Interviewer: The target is a DUF3775 domain-containing protein from Gammaproteobacteria: MDRAESLRQIISFGQYREEAFDSLFNNPTDPESESVIASVEMLHAVLQKFIQGTISTDDLEEWAMFVEFRDDIDHSSIEDYIYALSNPDLMGGVDKDKIIQMAKLLEHM

The starting binder is a nanobody, numbered sequentially along its chain: QVQLQESGGGLVQPGGSLRLSCAASGFTFNYFDMSWVRQAPGEGREWVSYITIRGTVKYYADSVKGRFTIARDNVKNTLYLLMDSLKSDDTAVYYCARDRKPTGYKPDFSNIDVWGQGTQVTVSS

In silico complex, binder last:
Amino acid sequence: MDRAESLRQIISFGQYREEAFDSLFNNPTDPESESVIASVEMLHAVLQKFIQGTISTDDLEEWAMFVEFRDDIDHSSIEDYIYALSNPDLMGGVDKDKIIQMAKLLEHM
Amino acid sequence: QVQLQESGGGLVQPGGSLRLSCAASGFTFNYFDMSWVRQAPGEGREWVSYITIRGTVKYYADSVKGRFTIARDNVKNTLYLLMDSLKSDDTAVYYCARDRKPTGYKPDFSNIDVWGQGTQVTVSS
Repeated sequence: MDRAESLRQIISFGQYREEAFDSLFNNPTDPESESVIASVEMLHAVLQKFIQGTISTDDLEEWAMFVEFRDDIDHSSIEDYIYALSNPDLMGGVDKDKIIQMAKLLEHM
Repeated sequence: QVQLQESGGGLVQPGGSLRLSCAASGFTFNYFDMSWVRQAPGEGREWVSYITIRGTVKYYADSVKGRFTIARDNVKNTLYLLMDSLKSDDTAVYYCARDRKPTGYKPDFSNIDVWGQGTQVTVSS
């Protein structure tokens, strides 16, 4: 699995997410690699997975930190949402009601 | 003031078990992925295990998979390595290591910005 596809699997919670982590883990850092876009649409889909119970609070918080700190993931279109999810104490914790409200805000963009 | 301090090493017979601990201080522990790295006498450093900030992803070197378990306690700011079925090849100094960023891949050692002092594990036949 190449780097860009591995990143897409990880940030979308795709069915090959474990393989994607293994692929990144076994491939040395590429000093120049194509950036993957973390889009509003992808964020909305991830939030829906949390709302449905497919991923946990820990999964969502880790996901946000991963997206924020990877230099090869462009999260500029969702930066405020990533900041909030990476700093859950600032939003009073992550819970289903807050994520439902966040998803509604995305739908009005 | 950023510190990592390992403990729990010692002398053990083959097939034995040990639990290593790493106490973190001087930084926000749950913002960093963590690793265990070992170095046998006269050898280079070998990456052993990795854990993400909330522990939802864990990774092990093939040489220890199925025998070692990594864990973290973000309330106590402590990283653990449970070692079972120890072999003579596991004899090494074991280091706790802080990954510079939560990037989700095996660090080359340039990504490790804080190292502990190490704890000796000796598996003698």

Where do they meet?

Designer: At a mostly helical site. The binder's CDR2 faces the target's acidic Asp58, Glu61 and Glu62 and its aromatic Phe21 and Phe25. CDR1 meets target Met65, while CDR3 reaches target Phe69, Arg70 and Asp71. All structures and binding effects here are computed, not measured.

Interviewer: Binder Val57 rests against target Phe21. Following V57T, how does binding compare with the start?

Designer: It is predicted to be worse, with no reliable binding pose. Threonine is similar in size, so its hydroxyl may suit this greasy contact poorly.

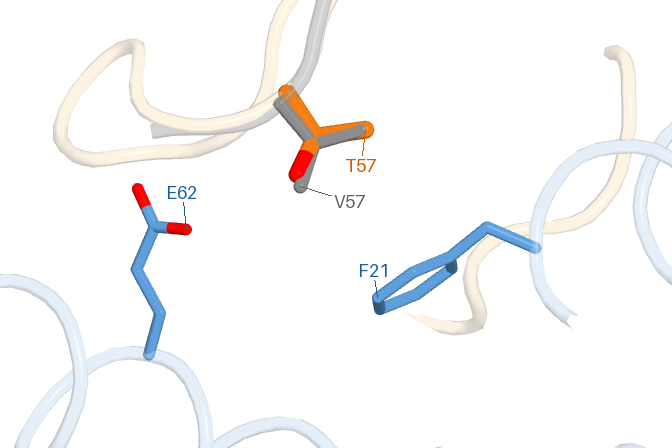
V57T near target Phe21 and Glu62, with the old side chain gray, the new one orange and target residues blue. The close-ups each come from a single predicted structure, whose polar contacts are dashed; some don't hold up in repeat predictions, and the text doesn't count them.

Interviewer: Binder Arg54 lies against target Asp58 and Glu62, salt-bridges Glu61 and hydrogen-bonds Glu62 through its backbone. What's the likely effect of R54K?

Designer: Likely no real change in predicted binding. Lysine keeps the charge and the same contacts. The start remains the running best.

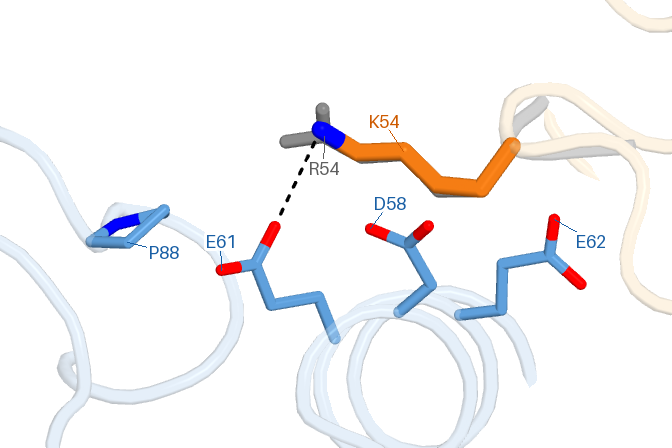
R54K beside target Asp58, Glu61 and Glu62.

Interviewer: Binder Gly55 grazes target Glu62. How would you classify G55P?

Designer: Affinity-reducing in the prediction, which cannot place the binder with confidence. Proline restricts the backbone and may distort CDR2.

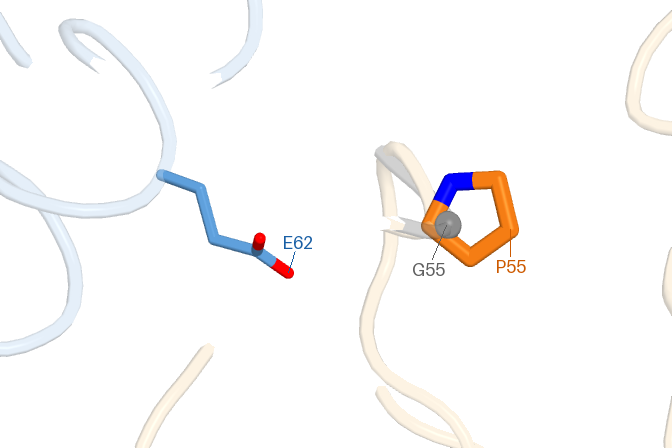
G55P beside target Glu62.

Interviewer: Binder Thr52 hydrogen-bonds to target Glu62. How does T52H compare with the running best?

Designer: It is expected to bind worse, and its pose is uncertain. A bulky ring probably cannot reproduce the small hydroxyl's bond.

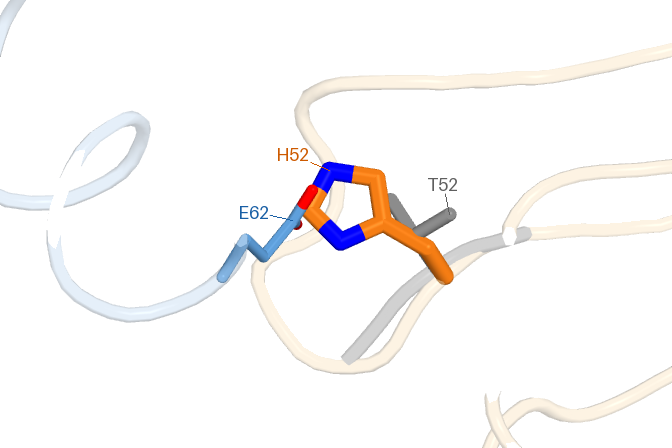
T52H laid onto the earlier pose, near target Glu62.

Interviewer: What about G55N, at the glycine that skims target Glu62?

Designer: A predicted loss in binding, without a dependable pose. Since proline also loses, the loop may need glycine's small size or backbone freedom.

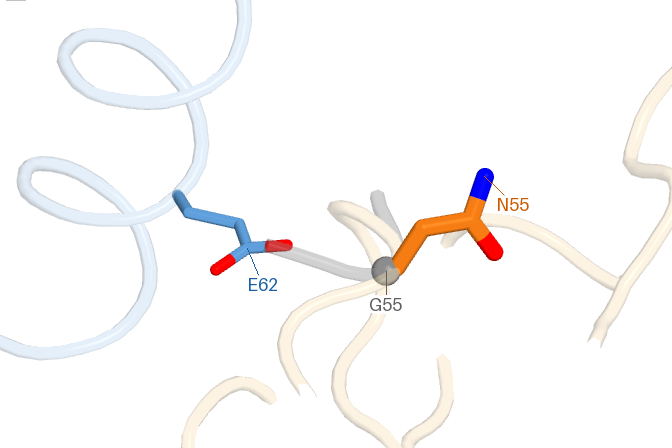
G55N laid onto the earlier pose, near target Glu62.

Interviewer: Binder Thr56 sits against target Asp58 and Glu62, hydrogen-bonding the latter. Which class does T56A fall into?

Designer: Affinity-reducing, as modelled, with the placement unresolved. Alanine has no hydroxyl, which suggests that this bond to Glu62 matters too.

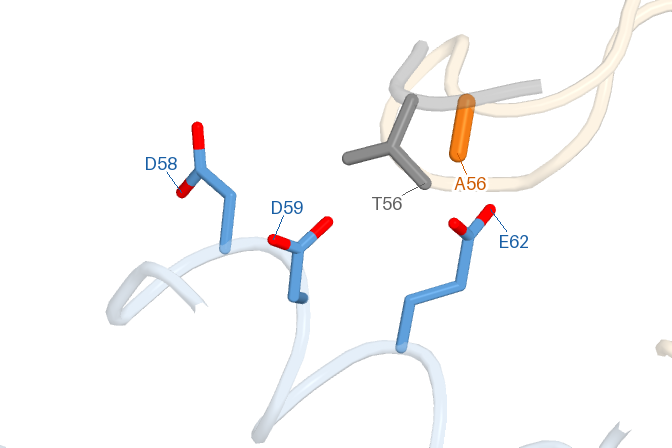
T56A beside target Asp58, Asp59 and Glu62.

Interviewer: The next mutant combines T52N, Y105I and N111P. Binder Thr52 bonds to target Glu62, Tyr105 in CDR3 bonds to target Thr29 and leans on Arg70, and binder Asn111 has no lasting contact. How does it compare?

Designer: Predicted binding is worse, and no clear pose emerges. Lost hydrogen bonds or a stiffer CDR3 could be responsible, but the changes can't be separated.

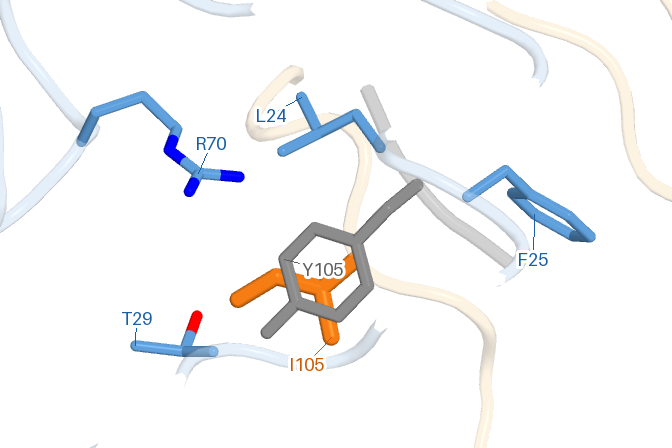
Y105I among target Leu24, Phe25, Thr29 and Arg70.

Interviewer: Binder Tyr31 rests on target Met65, while binder Gly55 and Gly104 brush target Glu62 and Leu24 respectively. What should Y31L, G55Y and G104N do together?

Designer: The prediction is a loss in binding, with no trustworthy pose. That fits the other Gly55 replacements, though any of the three could contribute.

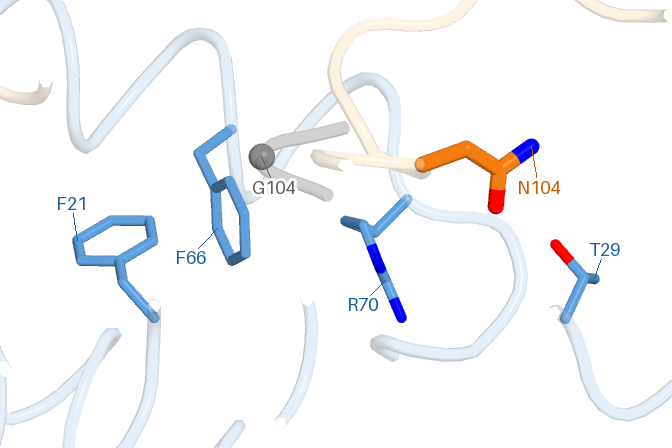
G104N laid onto the earlier pose, near target Phe21, Thr29, Phe66 and Arg70.

Interviewer: Binder Asp108, in CDR3, has no consistent target contact. How do you class D108T?

Designer: Neutral for predicted affinity. Threonine makes no consistent contact either, so this charge probably matters little.

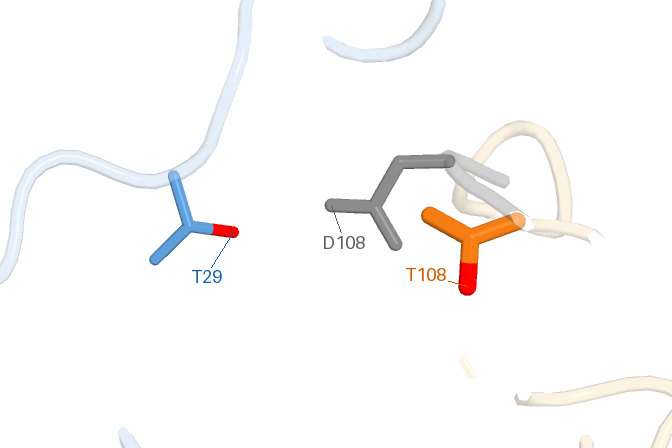
D108T with target Thr29.

Interviewer: Consider Y31W, R54W and T103S. Binder Tyr31 meets target Met65, Arg54 engages the target's acidic patch, and Thr103 touches target Arg70 and makes a backbone hydrogen bond to it. Better or worse?

Designer: Worse in computed binding, and the docking is doubtful. Removing the charge facing target Glu61 is one possible cause, and crowding by two tryptophans another.

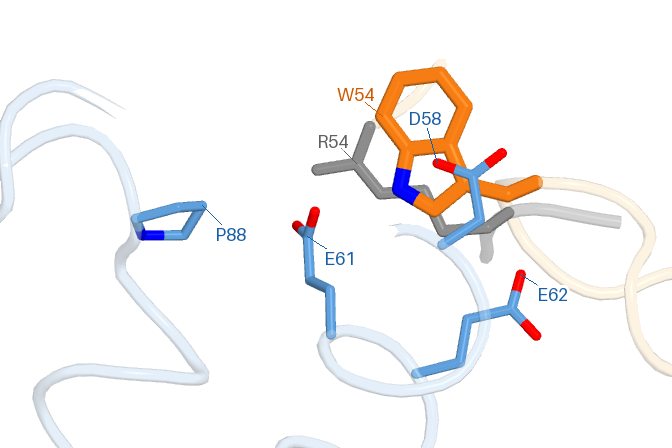
R54W beside target Asp58, Glu61 and Glu62.

Interviewer: Binder Tyr50, in CDR2, presses on target Phe25. What's the likely effect of Y50H?

Designer: No real change in predicted binding. Histidine only grazes Phe25, and binder Thr103 stops packing against target Arg70, so both contacts seem to have some slack.

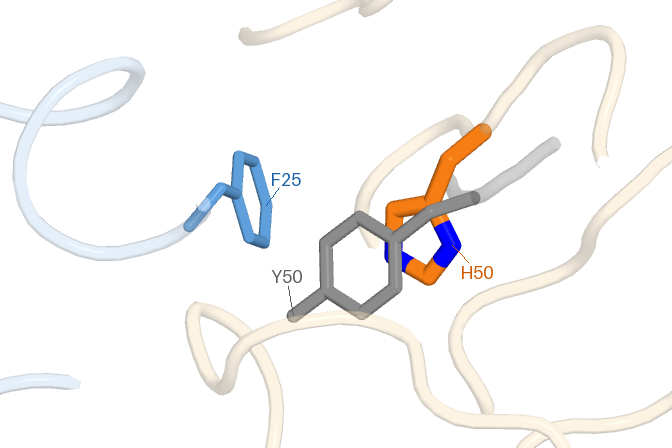
Y50H beside target Phe25.

Interviewer: T52R, Y105L and K106L replace the binder's partners for target Glu62, for Thr29 and Arg70, and for Phe25, respectively. How is that mutant classified?

Designer: As affinity-reducing, by prediction, with no settled pose. Every mutant replacing Thr52 has lost ground, although the leucines may share the blame here.

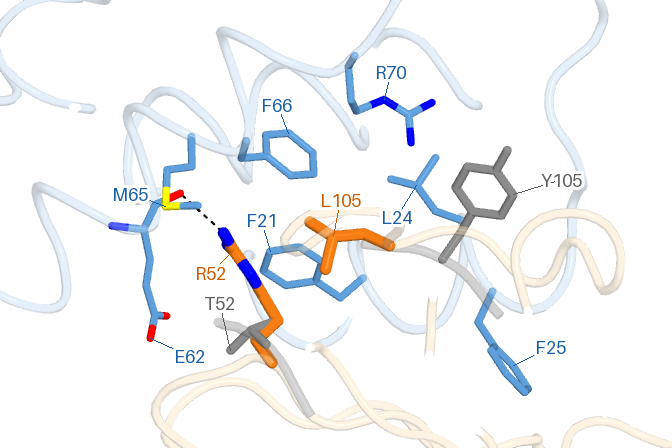
T52R and Y105L with target Phe21, Phe25, Glu62 and Arg70.

Interviewer: Binder Thr103 has both packing and a backbone bond with target Arg70. Following T103Q, how does it bind?

Designer: Comparably, in the model. The packing goes but the bond stays, presumably because it doesn't need threonine's side chain. The start is still the running best.

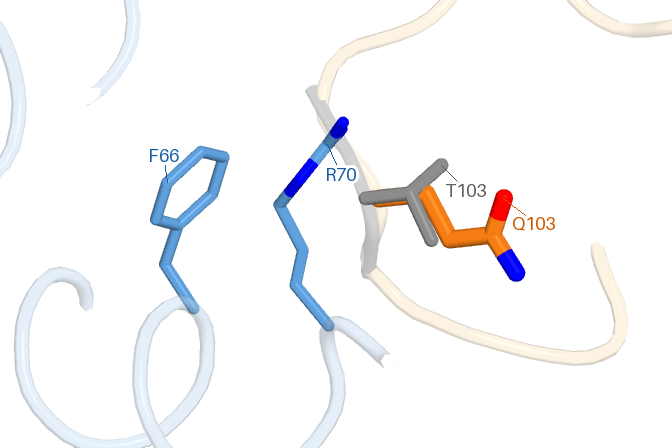
T103Q near target Phe66 and Arg70.

Interviewer: Binder Lys106, in CDR3, lies against target Phe25. What's the likely effect of K106E?

Designer: A predicted gain in binding, making this the running best. Glutamate lightly touches target Thr29 and Arg70, and binder Gly104 gains a backbone hydrogen bond to Arg70. A negative charge probably suits that arginine's neighbourhood better than a positive one.

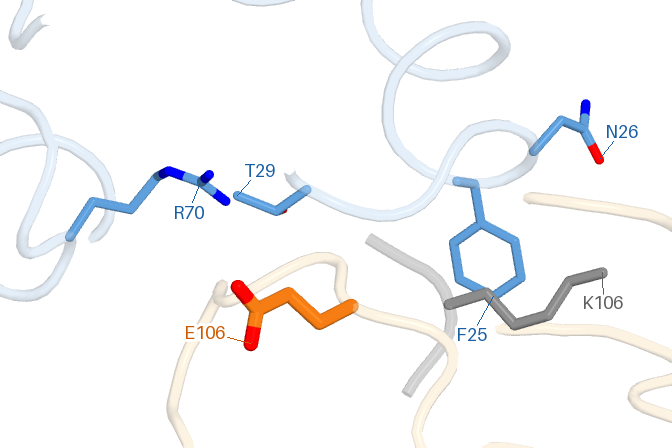
K106E among target Phe25, Asn26, Thr29 and Arg70.

Interviewer: In that design, binder Ile53 nestles against target Glu62 and Met65. How would you classify I53A?

Designer: Strongly affinity-reducing in the prediction, with no credible pose. Trimming the side chain may remove packing that this version of the interface relies on.

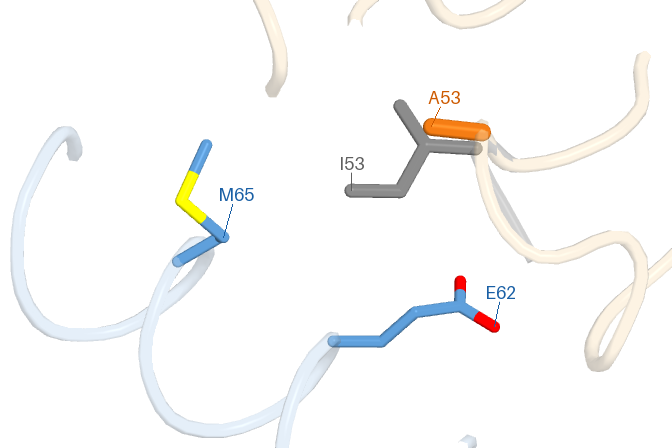
I53A laid onto the earlier pose, near target Glu62 and Met65.

Interviewer: Binder Arg54 now salt-bridges target Asp58 and Glu61, while binder Thr103 and Pro107 rest on target Phe66 and Phe25 respectively. How does R54N with T103R and P107M compare?

Designer: It is predicted to bind far worse, and its position is unclear. Lost salt bridges and a reshaped CDR3 are both plausible causes.

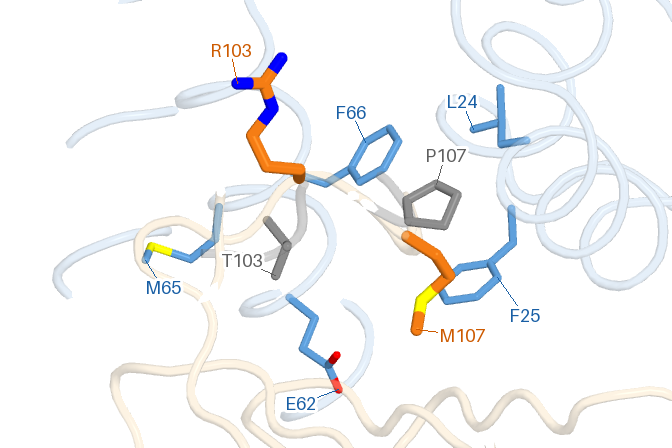
T103R and P107M laid onto the earlier pose, near target Phe25, Met65 and Phe66.

Interviewer: With Glu106 in place and Arg54 bridging those two target acids, what does R54K do?

Designer: This time it gives a predicted gain and joins the running best. Lysine keeps both bridges and adds packing on target Glu61. Binder Tyr105 gains packing on target Phe69 and hydrogen bonds to the backbones of Phe69 and Asp71. As R54K is neutral in the starting design, its benefit seems to depend on the altered CDR3.

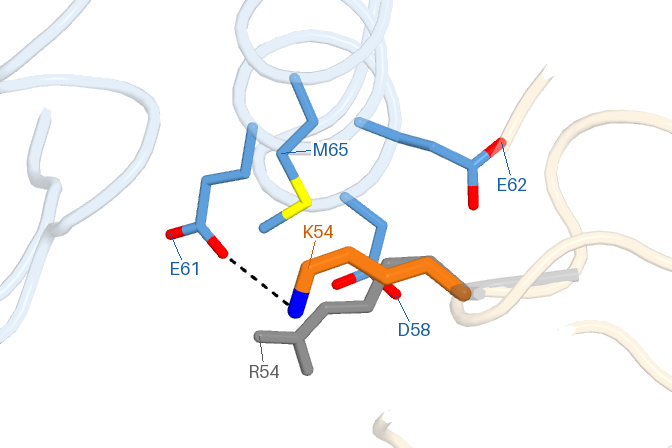
R54K beside target Asp58, Glu61, Glu62 and Met65.

Interviewer: Now take N30S, I53A and T103G. Binder Asn30, in CDR1, has no stable contact, Ile53 touches target Met65, and Thr103 touches target Met65 and Phe69. Which class?

Designer: Affinity-enhancing, as predicted, so all three are kept. Each new residue only brushes target Met65, with Ala53 also grazing target Glu62 and Gly103 target Phe66. Binder Tyr31 gains packing on Met65, Gly55 a backbone bond to Glu62, and Lys101 a salt bridge to target Asp71.

In exchange, binder Lys54 loses its packing on target Glu61, binder Lys65 its bridge to target Asp22, and Tyr105 its bond to target Phe69. Smaller residues may let the loops settle differently, but the contacts don't explain why I53A, so costly alone in the earlier design, is tolerated here.

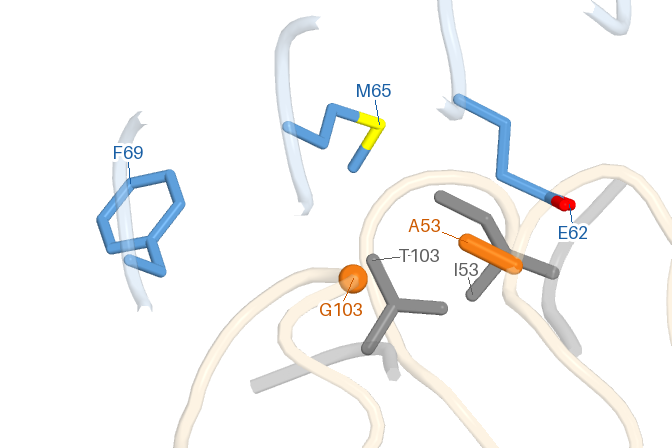
T103G and I53A near target Glu62, Met65 and Phe69.

Interviewer: Which design is best overall?

Designer: The one carrying N30S, I53A, R54K, T103G and K106E. It has a confidently modelled interface and is predicted to bind far better than the start: QVQLQESGGGLVQPGGSLRLSCAASGFTFSYFDMSWVRQAPGEGREWVSYITAKGTVKYYADSVKGRFTIARDNVKNTLYLLMDSLKSDDTAVYYCARDRKPGGYEPDFSNIDVWGQGTQVTVSS

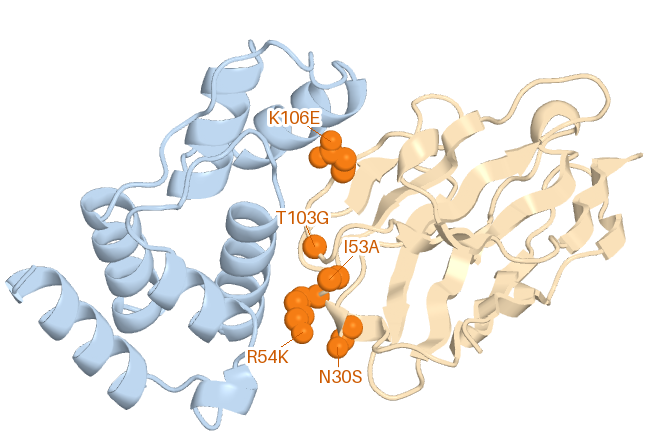
The final complex, with the target pale blue, the binder pale orange and side chains that differ from the start as orange spheres.

Interviewer: So what does this target want from a binder?

Designer: The predictions favor a CDR2 fitted to the target's acidic patch: threonines at 52 and 56 bonding to Glu62, glycine at 55, and a positive residue at 54, preferably lysine once Glu106 is present. In CDR3 they favor complementary charges, with Glu106 pairing with target Arg70 and Lys101 with target Asp71 in the final model, though Lys101 is never varied.

They also favor covering the target's aromatic rings. Binder Val57 and Tyr105 lie on Phe21, binder Trp47, Tyr50, Tyr59, Tyr105 and Pro107 on Phe25, and binder Pro102 on Phe69. Binder positions 50, 103 and 108 allow some variation. The predictions argue against replacing Gly55 or either threonine at 52 and 56, putting a polar group at 57, or shrinking Ile53 on its own.